Our target is bL21, a protein of the large subunit of the bacterial ribosome. The site is a patch of strands and adjoining loops, offering exposed backbone and a mix of basic and acidic side chains.

Here is the target: MYAIVRSGGRQHKVAVGDIVEVDKISTGKVGDTVELSTLLVVDGDAVTSDPWVLAGIKVQAEIVDHHKGQKIDILRYKNKTGYRRRQGHRQQYTAIKVTEIPAAAK

And here is our starting binder, an antibody Fv: VH: EVQLVQSGAEVKKPGASVKVSCKASGYTFTSHDMHWVRQAPGQGLEWIGGINPEYGTAYYRRKFQGRVTMTADTSTSTVYMELSSLRSEDTAVYYCARVSEDEESEVYFLDYWGQGTLVTVSS VL: DVQVTQSPSSLSASVGDRVTITCRSSQSLEDEDYNDSLSWYLHKPGKAPQLLIYDISKRASGVPDRFSGSGSGTDFTLTISSLQPEDFATYYCLQDTKSSMTFGQGTKVEIK

Predicted starting complex, target first:
Amino acid sequence: MYAIVRSGGRQHKVAVGDIVEVDKISTGKVGDTVELSTLLVVDGDAVTSDPWVLAGIKVQAEIVDHHKGQKIDILRYKNKTGYRRRQGHRQQYTAIKVTEIPAAAK
Amino acid sequence: EVQLVQSGAEVKKPGASVKVSCKASGYTFTSHDMHWVRQAPGQGLEWIGGINPEYGTAYYRRKFQGRVTMTADTSTSTVYMELSSLRSEDTAVYYCARVSEDEESEVYFLDYWGQGTLVTVSS
Amino acid sequence: DVQVTQSPSSLSASVGDRVTITCRSSQSLEDEDYNDSLSWYLHKPGKAPQLLIYDISKRASGVPDRFSGSGSGTDFTLTISSLQPEDFATYYCLQDTKSSMTFGQGTKVEIK
């Protein structure tokens, strides 16, 4: 059983127990419960793709960590900015553990 | 000007549910997360959770897990917080607060707050 | 986890006084993987809380320059250089770390 969920501007294929790296969930905290919008649920041969049914399905996850990626150089406007500040940018990420994919209505 | 206008006071019995609204204006509704914070009588401020209104991603403090639901309606620029299985200790003023991020330091803070909604839970 | 303690719990002061409020964290605000921060809020009975200071020392828009914040590590301070009549309120710090969003218990500033 798996679902396709949206977190931030990205989609992820998830199953219960998966640890998934997503774009940072704002000020969510380690140990917080996260509800994710569901785009598709696949359970064996059963596929749930109807938007009305999916609107009632929220994949449950727990935040397990926040971390930053590798440093990258960002050149926005050399002659006006603190150029050395921008060279140290690191994208922010959240690691979530999928705890439940609710079953589609029976 | 940014404004957050909350629904009116509620009186509830134990075991009931309450749904508080927070209507936002004066900014792009989907560009900021919304937090909920409460203050019980004689107590300090307690963070409950938040929601990203663009994608509907909600996150809740573990203490409230299973009792709280946050939703957003982009057509009305309104967030909702529903708290179920109410107890007397849930009596509090509930605030919505807008989350902002400093572009330079990338830290978060709560720059605008609603006027508060008193929820009283009594037998 | 992270505990946040303000001191004093209350104080009495006169208009024109210099007021100092301390916020102490059980854990240093120095995480390599999260942008830890501390902010300060003013709260009057019957009114919405108001942001004063974010990221330890940055004044929010429209906040008078008599308010200043400082600190590092575990110890943080809000200073009101010359107390005004509108400054009698309860003040809260808020600690934002990867594991907690925690308000201090508050400091009530009362007229002497």
């Amino acid at each position: 059983m798996y679902a396709i969920v949206r977190s931030g501007g990205r989609q992820h294929k998830v199953a219960v127990g998966d640890i998934v790296e997503v774009d940072k969930i704002s000020t969510g905290k380690v140990g917080d419960t996260v509800e994710l919008s569901t785009l598709l649920v696949v359970d064996g041969d059963a596929v749930t793709s109807d938007p009305w049914v999916l609107a009632g399905i929220k994949v449950q996850a727990e935040i397990v960590d926040h971390h930053k990626g590798q440093k990258i150089d960002i050149l926005r406007y050399k002659n006006k900015t603190g150029y050395r500040r921008r060279q140290g940018h690191r994208q922010q990420y959240t690691a979530i553990k999928v705890t439940e994919i609710p079953a589609a209505a029976k | 000007e940014v404004q957050l206008v909350q629904s009116g006071a509620e009186v509830k019995k134990p075991g009931a549910s309450v749904k508080v609204s927070c209507k936002a204006s004066g900014y792009t509704f989907t560009s900021h997360d919304m937090h909920w914070v409460r203050q019980a009588p004689g107590q300090g401020l307690e963070w409950i959770g938040g929601i990203n209104p663009e994608y509907g991603t909600a996150y809740y403090r573990r203490k409230f897990q299973g009792r709280v639901t946050m939703t957003a309606d982009t057509s009305t620029s309104t967030v909702y917080m529903e708290l179920s299985s109410l107890r007397s200790e849930d009596t509090a003023v509930y605030y919505c607060a807008r989350v902002s991020e400093d572009e330079e330091s990338e830290v978060y803070f709560l720059d605008y707050w609603g006027q508060g909604t008193l929820v009283t839970v009594s037998s | 986890d992270v505990q946040v303690t303000q001191s004093p719990s209350s104080l009495s002061a006169s208009v024109g006084d210099r007021v100092t409020i301390t916020c102490r964290s059980s854990q240093s605000l120095e995480d390599e993987d999260y942008n830890d921060s501390l902010s300060w809020y003013l709260h009057k009975p019957g009114k919405a809380p108001q942001l004063l200071i974010y990221d330890i020392s940055k004044r929010a828009s429209g906040v008078p320059d008599r308010f200043s914040g400082s600190g590092s590590g575990t110890d943080f301070t809000l200073t009101i250089s010359s107390l005004q009549p509108e400054d009698f309120a309860t003040y809260y710090c808020l600690q934002d770390t990867k594991s907690s969003m925690t308000f201090g218990q508050g400091t009530k500033v009362e007229i002497k």

Binder residues are labelled heavy or light, and numbered sequentially along each chain. Every structure and outcome here is computed; none comes from an experiment. Each design builds on the best so far, which I'll call the parent sequence.

We begin with light Asn35 to Gly, in CDR-L1, where the asparagine hydrogen-bonds to target Lys68. The prediction flags a possible affinity loss, so we keep the asparagine. Glycine makes no lasting contact, and nearby light Asp33 loses its bond to the Lys68 backbone, although heavy Glu106 gains a salt bridge to that lysine. Glycine may leave the loop too flexible.

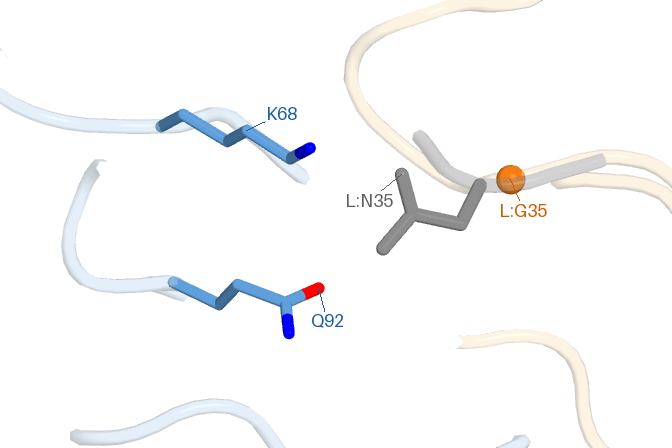
Light Asn35 to Gly, with the old side chain gray, the replacement orange, and target Lys68 and Gln92 blue. These views use one predicted model apiece and draw its polar contacts as dashes; the text counts only contacts that most of the models share.

Now take light Asn35 to Arg, with the same bond to target Lys68 at stake. With this replacement, the modelled complex holds about as well as before, and the parent sequence stays. Arginine also loses the bond, and heavy Glu106 again pairs with Lys68. So that missing bond alone probably doesn't explain the glycine result.

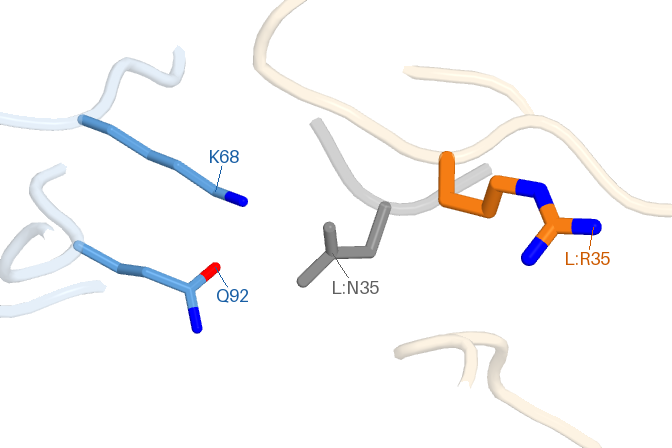
Light Asn35 to Arg, beside target Lys68 and Gln92.

Next come heavy Tyr59 to Asn and light Tyr34 to Thr. The heavy tyrosine rests against target Ile25 and Gly28; the light one lies against target Lys24 and His66 and hydrogen-bonds to Lys29. My read of the prediction: probably a large loss in affinity, and we keep neither. No reliable bound arrangement emerges, so I can't describe new contacts. Removing both rings plausibly costs too much packing.

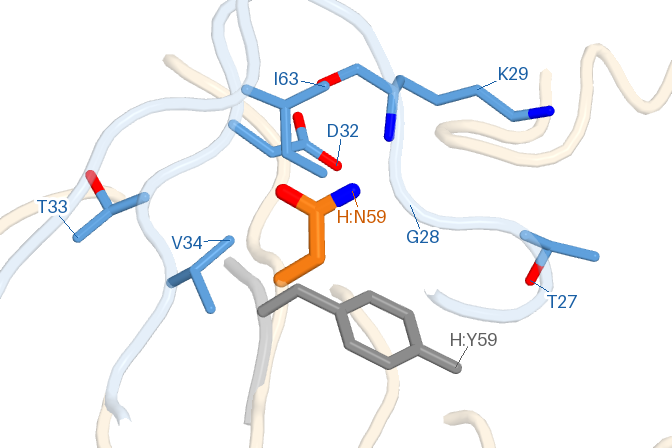
Heavy Tyr59 to Asn, overlaid on the parent's pose, with target residues including Thr27, Gly28 and Lys29.

Consider light Met101 to Leu, in CDR-L3, where methionine touches target Thr27 and Lys29. Introduced into this binder, leucine improves predicted binding, and it joins the parent sequence. It keeps only the Lys29 contact, so the contacts don't explain the gain. Perhaps a less flexible hydrophobic side chain settles into place more easily.

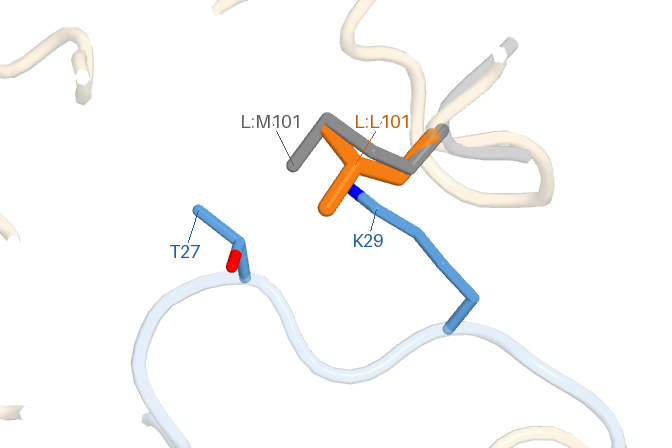
Light Met101 to Leu, with target Thr27 and Lys29.

We then pair heavy Ala58 to Ile with light Lys58 to Asn. The alanine bonds backbone to backbone with target Glu35; the lysine has no regular target partner. The computed flag is a possible affinity gain, and both replacements carry forward. The backbone bond persists, and light Asn58 makes no steady contact. Heavy Tyr60 now packs against target Thr33, and heavy Arg61 against target Lys29. Isoleucine favors extended backbone and might steady this strand pairing, but either replacement could be responsible.

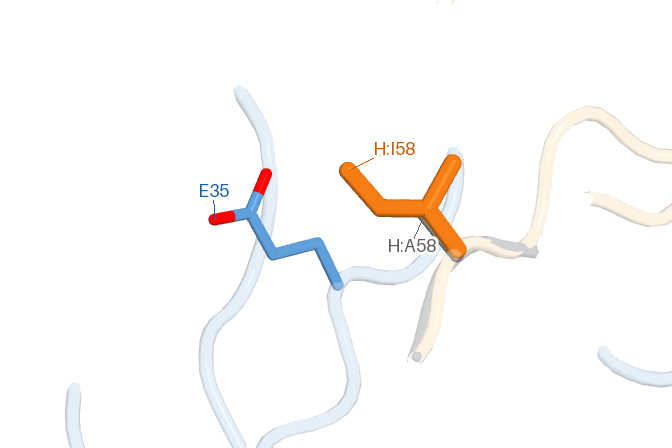
Heavy Ala58 to Ile, beside target Glu35.

The next design combines heavy Asp33 to Gly with light Ser99 to His. In the current parent, the aspartate only grazes target Ser26, and the serine brushes target Lys29 and Val30. Owing to this pair, the modelled complex weakens, and we set it aside. Histidine settles against Val30, but glycine has no stable contact, and heavy Tyr59 loses a hydrogen bond it had acquired to target Ser26. A loosened CDR-H1 might outweigh the new packing.

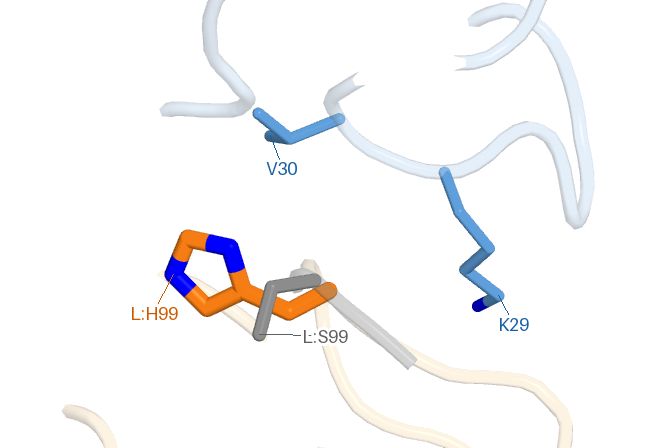
Light Ser99 to His, with target Lys29 and Val30.

Now try heavy Glu104 to Ser with light Lys98 to Gln. The glutamate hardly reaches target Arg85. The lysine forms a salt bridge with target Asp65, and both packs against and bonds to the backbones of target Val30 and His66. Here's my read: probably a loss in predicted affinity, so the parent sequence stands. Serine makes no steady contact. Glutamine retains the hydrogen bonds but gives up the salt bridge and Val30 packing. Losing the positive charge is a plausible cause, though heavy-chain contacts slip too.

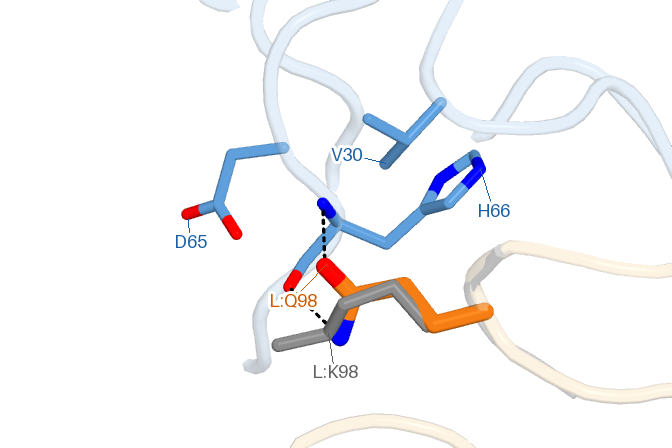
Light Lys98 to Gln, with target Val30, Asp65 and His66.

What about light Ser100 to Val? This serine just skims target Lys29. Placed in this binder, valine severely impairs predicted binding and is dropped. The model finds no convincing way to seat the antibody. So faint an original contact can't explain that; possibly valine, branching close to the backbone, distorts CDR-L3.

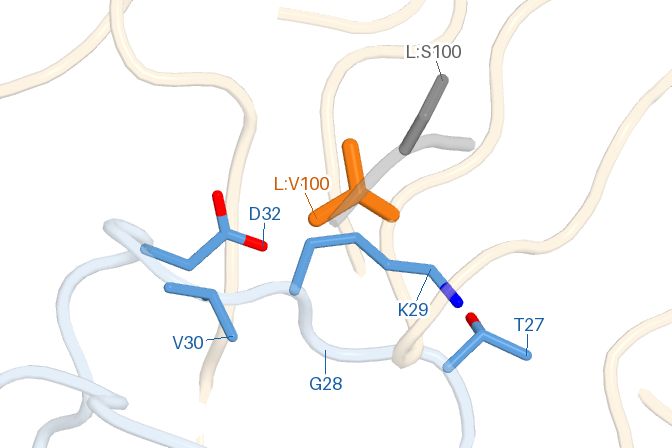
Light Ser100 to Val, overlaid on the parent's pose, with target Thr27 through Val30 and Asp32.

In the same loop we have light Thr97 to Trp. The threonine uses its backbone to hydrogen-bond to target Lys29. The prediction flags a possible large affinity loss, so threonine stays. The bound geometry is too uncertain to read, but I suspect the bulky ring disrupts the loop shape that presents this backbone.

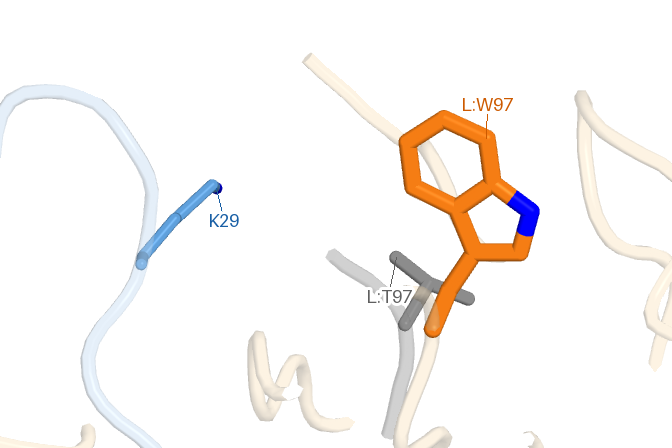
Light Thr97 to Trp, beside target Lys29.

Next, heavy Tyr55 to His accompanies light Tyr34 to Thr. The heavy tyrosine covers target Arg6, Gly8 and Gly9 and bonds through its backbone to Ser37; the light one meets target Lys24, Lys29 and His66. With these replacements the computed complex weakens, and neither is kept. Histidine gives up Gly9 but bonds to the Gly8 backbone, while threonine retains only His66. Reduced aromatic coverage seems a likely cost. The earlier design containing this threonine fared worse still, hinting that heavy Tyr59 matters.

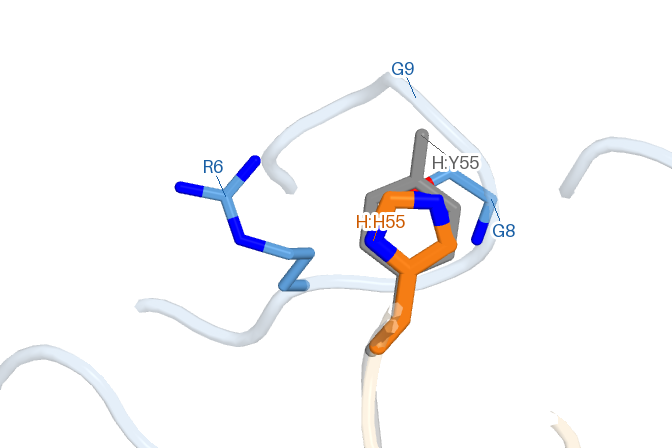
Heavy Tyr55 to His, with target Arg6, Gly8 and Gly9.

We turn to light Asn35 to His. In the current parent, the asparagine bonds to both target Lys68 and Gln92. My read is probably no real difference in predicted affinity, and the parent sequence is unchanged. Histidine holds neither partner, again suggesting that these bonds are dispensable.

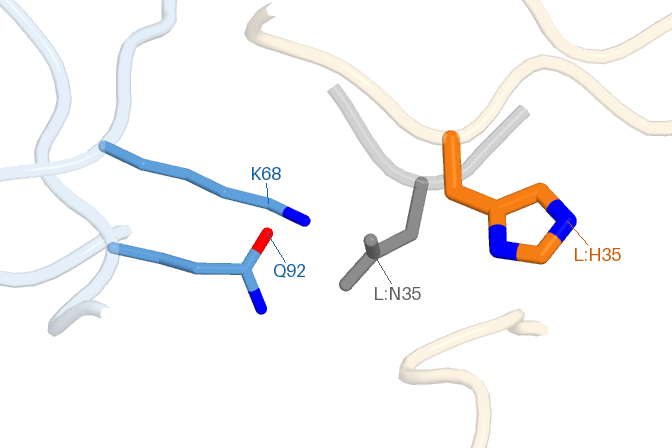
Light Asn35 to His, beside target Lys68 and Gln92.

Heavy Ile58 to Ala and light Leu101 to Met restore starting residues. The isoleucine pairs with the backbone of target Glu35, and the leucine touches target Lys29. Introduced together, the replacements impair predicted binding, so isoleucine and leucine remain. Alanine keeps the backbone bond and methionine regains target Thr27, while heavy Tyr59 loses its bond to target Ser26. This fits the earlier gains, without telling us each position's share.

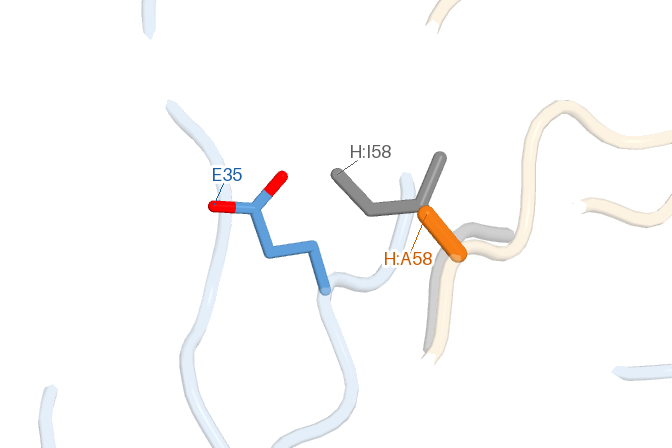
Heavy Ile58 to Ala, beside target Glu35.

Now combine light Lys98 to Tyr with light Leu101 to Met. The lysine engages target Val30, Asp65 and His66, and the leucine target Lys29. The computed flag is a possible large loss of affinity, and we discard the pair. Tyrosine still lies against Val30 and His66, but the Asp65 salt bridge and the bond to the His66 backbone disappear. Methionine again adds target Thr27. Packing apparently can't replace those polar interactions, though methionine may share the blame.

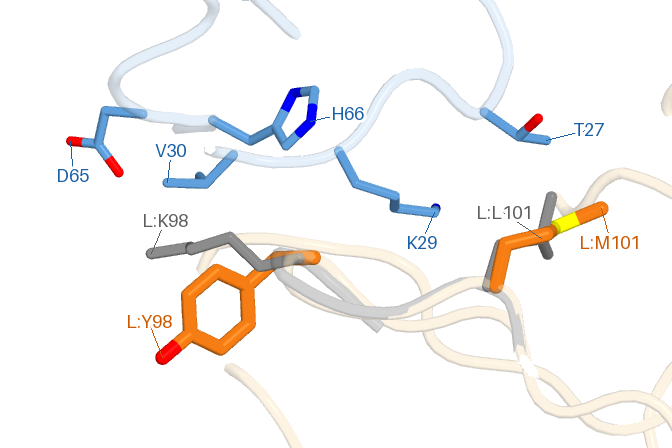
Light Lys98 to Tyr and light Leu101 to Met, with target Thr27, Lys29, Val30, Asp65 and His66.

Another design joins light Asn35 to Gln with light Ser100 to Phe. The asparagine bonds to target Lys68 and Gln92; the serine lightly brushes target Lys29. Owing to these changes, the predicted complex weakens, and the parent sequence stays. Glutamine only grazes Lys68, phenylalanine only grazes Lys29, and heavy Tyr59 loses its bond to target Ser26. Since phenylalanine permits a defined complex where valine didn't, size alone seems not to be the issue at light position 100.

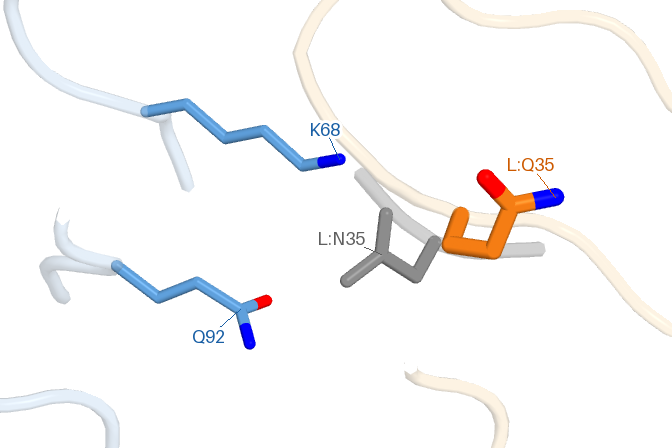
Light Asn35 to Gln, with target Lys68 and Gln92.

Take heavy Asp33 to Arg by itself, where the aspartate has only a glancing contact with target Ser26. I read the prediction as a probable affinity loss, so aspartate remains. Arginine presses against Ser26, and heavy Tyr59 shifts its hydrogen bond to that serine's backbone. That rearrangement, or added positive charge near target Lys24, may be the cost.

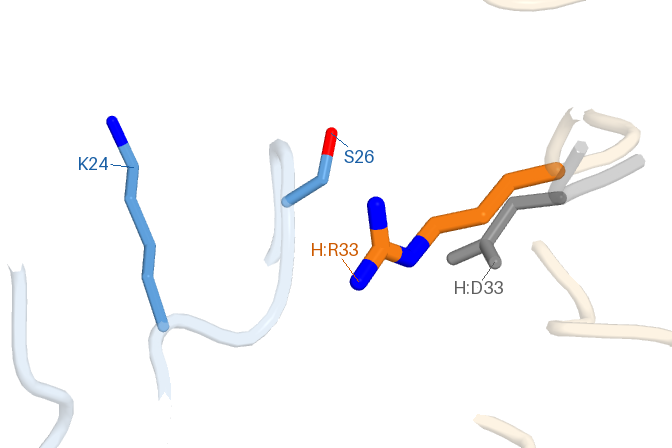
Heavy Asp33 to Arg, with target Lys24 and Ser26.

Next are light Asn35 to Gly and light Lys98 to Ile. The asparagine's partners are target Lys68 and Gln92; the lysine's are target Val30, Asp65 and His66. In this binder, the pair impairs computed binding and isn't retained. Glycine disengages, and light Tyr34 leaves target Lys24. Isoleucine touches the lysine's partners but lacks its salt bridge and His66 hydrogen bond. Loop flexibility and lost charge could both contribute.

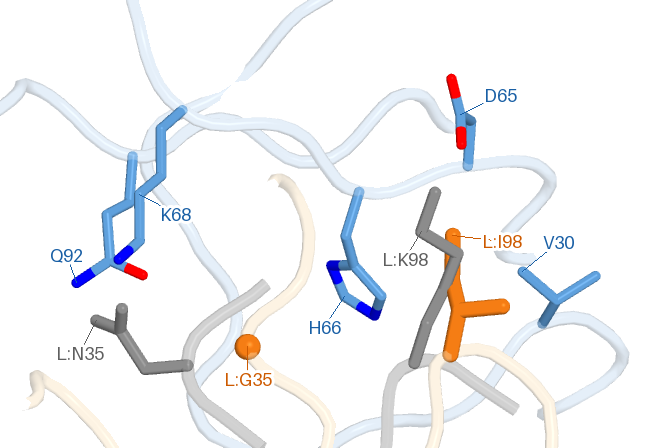
Light Lys98 to Ile and light Asn35 to Gly, with target Val30, Asp65, His66, Lys68 and Gln92.

Consider heavy Glu101 to Ile with light Ser99 to Tyr. The glutamate scarcely meets target Gln92, and the serine skims target Lys29 and Val30. The prediction flags a possible affinity gain, and both enter the parent sequence. Isoleucine has no steady target contact, while tyrosine rests against Val30. Heavy Thr57 gains packing with target Ile25, and the light Glu32 backbone bonds to target Arg90, though heavy Arg61 leaves Lys29. Covering hydrophobic Val30 may help, but histidine also reached it in a design that fared worse, so I can't credit tyrosine alone.

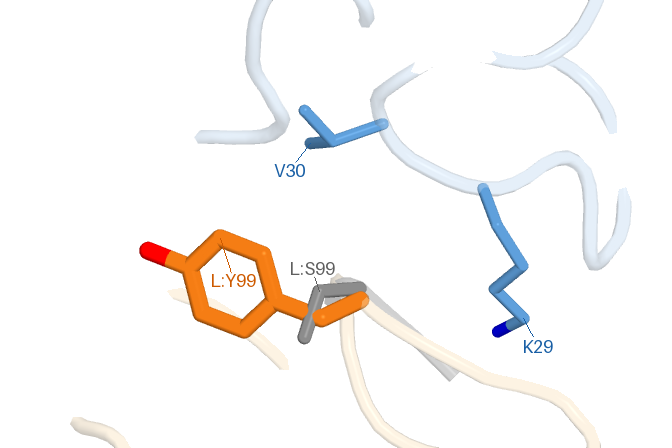
Light Ser99 to Tyr, with target Lys29 and Val30.

That gives us our best design, predicted to bind far better than the start. It carries heavy Ala58 to Ile and Glu101 to Ile, plus light Lys58 to Asn, Ser99 to Tyr and Met101 to Leu.

Here is its sequence: VH: EVQLVQSGAEVKKPGASVKVSCKASGYTFTSHDMHWVRQAPGQGLEWIGGINPEYGTIYYRRKFQGRVTMTADTSTSTVYMELSSLRSEDTAVYYCARVSIDEESEVYFLDYWGQGTLVTVSS VL: DVQVTQSPSSLSASVGDRVTITCRSSQSLEDEDYNDSLSWYLHKPGKAPQLLIYDISNRASGVPDRFSGSGSGTDFTLTISSLQPEDFATYYCLQDTKYSLTFGQGTKVEIK

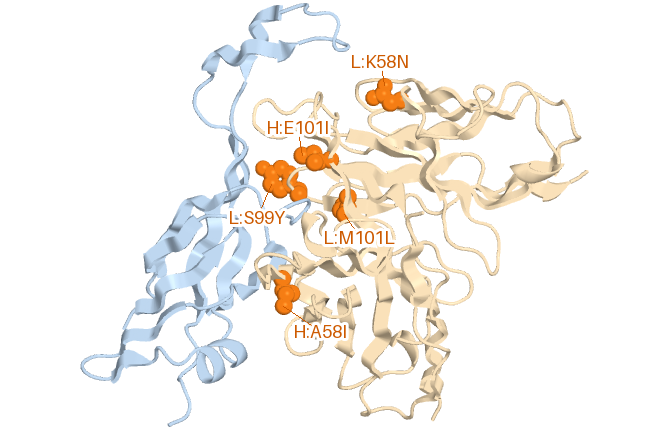
The whole final complex, with the target pale blue, the binder pale orange, and side chains that differ from the start as orange spheres.

So what does this target want? On the heavy side, the predictions favor an extended stretch in which positions 58 and 60 pair with the backbone of target Glu35 and Thr33. They also favor keeping tyrosines at heavy 55, heavy 59 and light 34, although these were only changed in pairs.

In CDR-L3, they favor a loop that gathers around target Lys29 and Val30: light Asp96 supplying negative charge, Thr97 offering its backbone, Leu101 packing, and Lys98 reaching across to target Asp65. Leucine is the only gain tested alone. Heavy Ile58 with light Asn58, and heavy Ile101 with light Tyr99, are supported as pairs.

Light position 35 tolerates arginine or histidine, but the predictions discourage glycine there. They also advise against arginine at heavy 33, uncharged replacements at light 98 and, especially, tryptophan at light 97 or valine at light 100.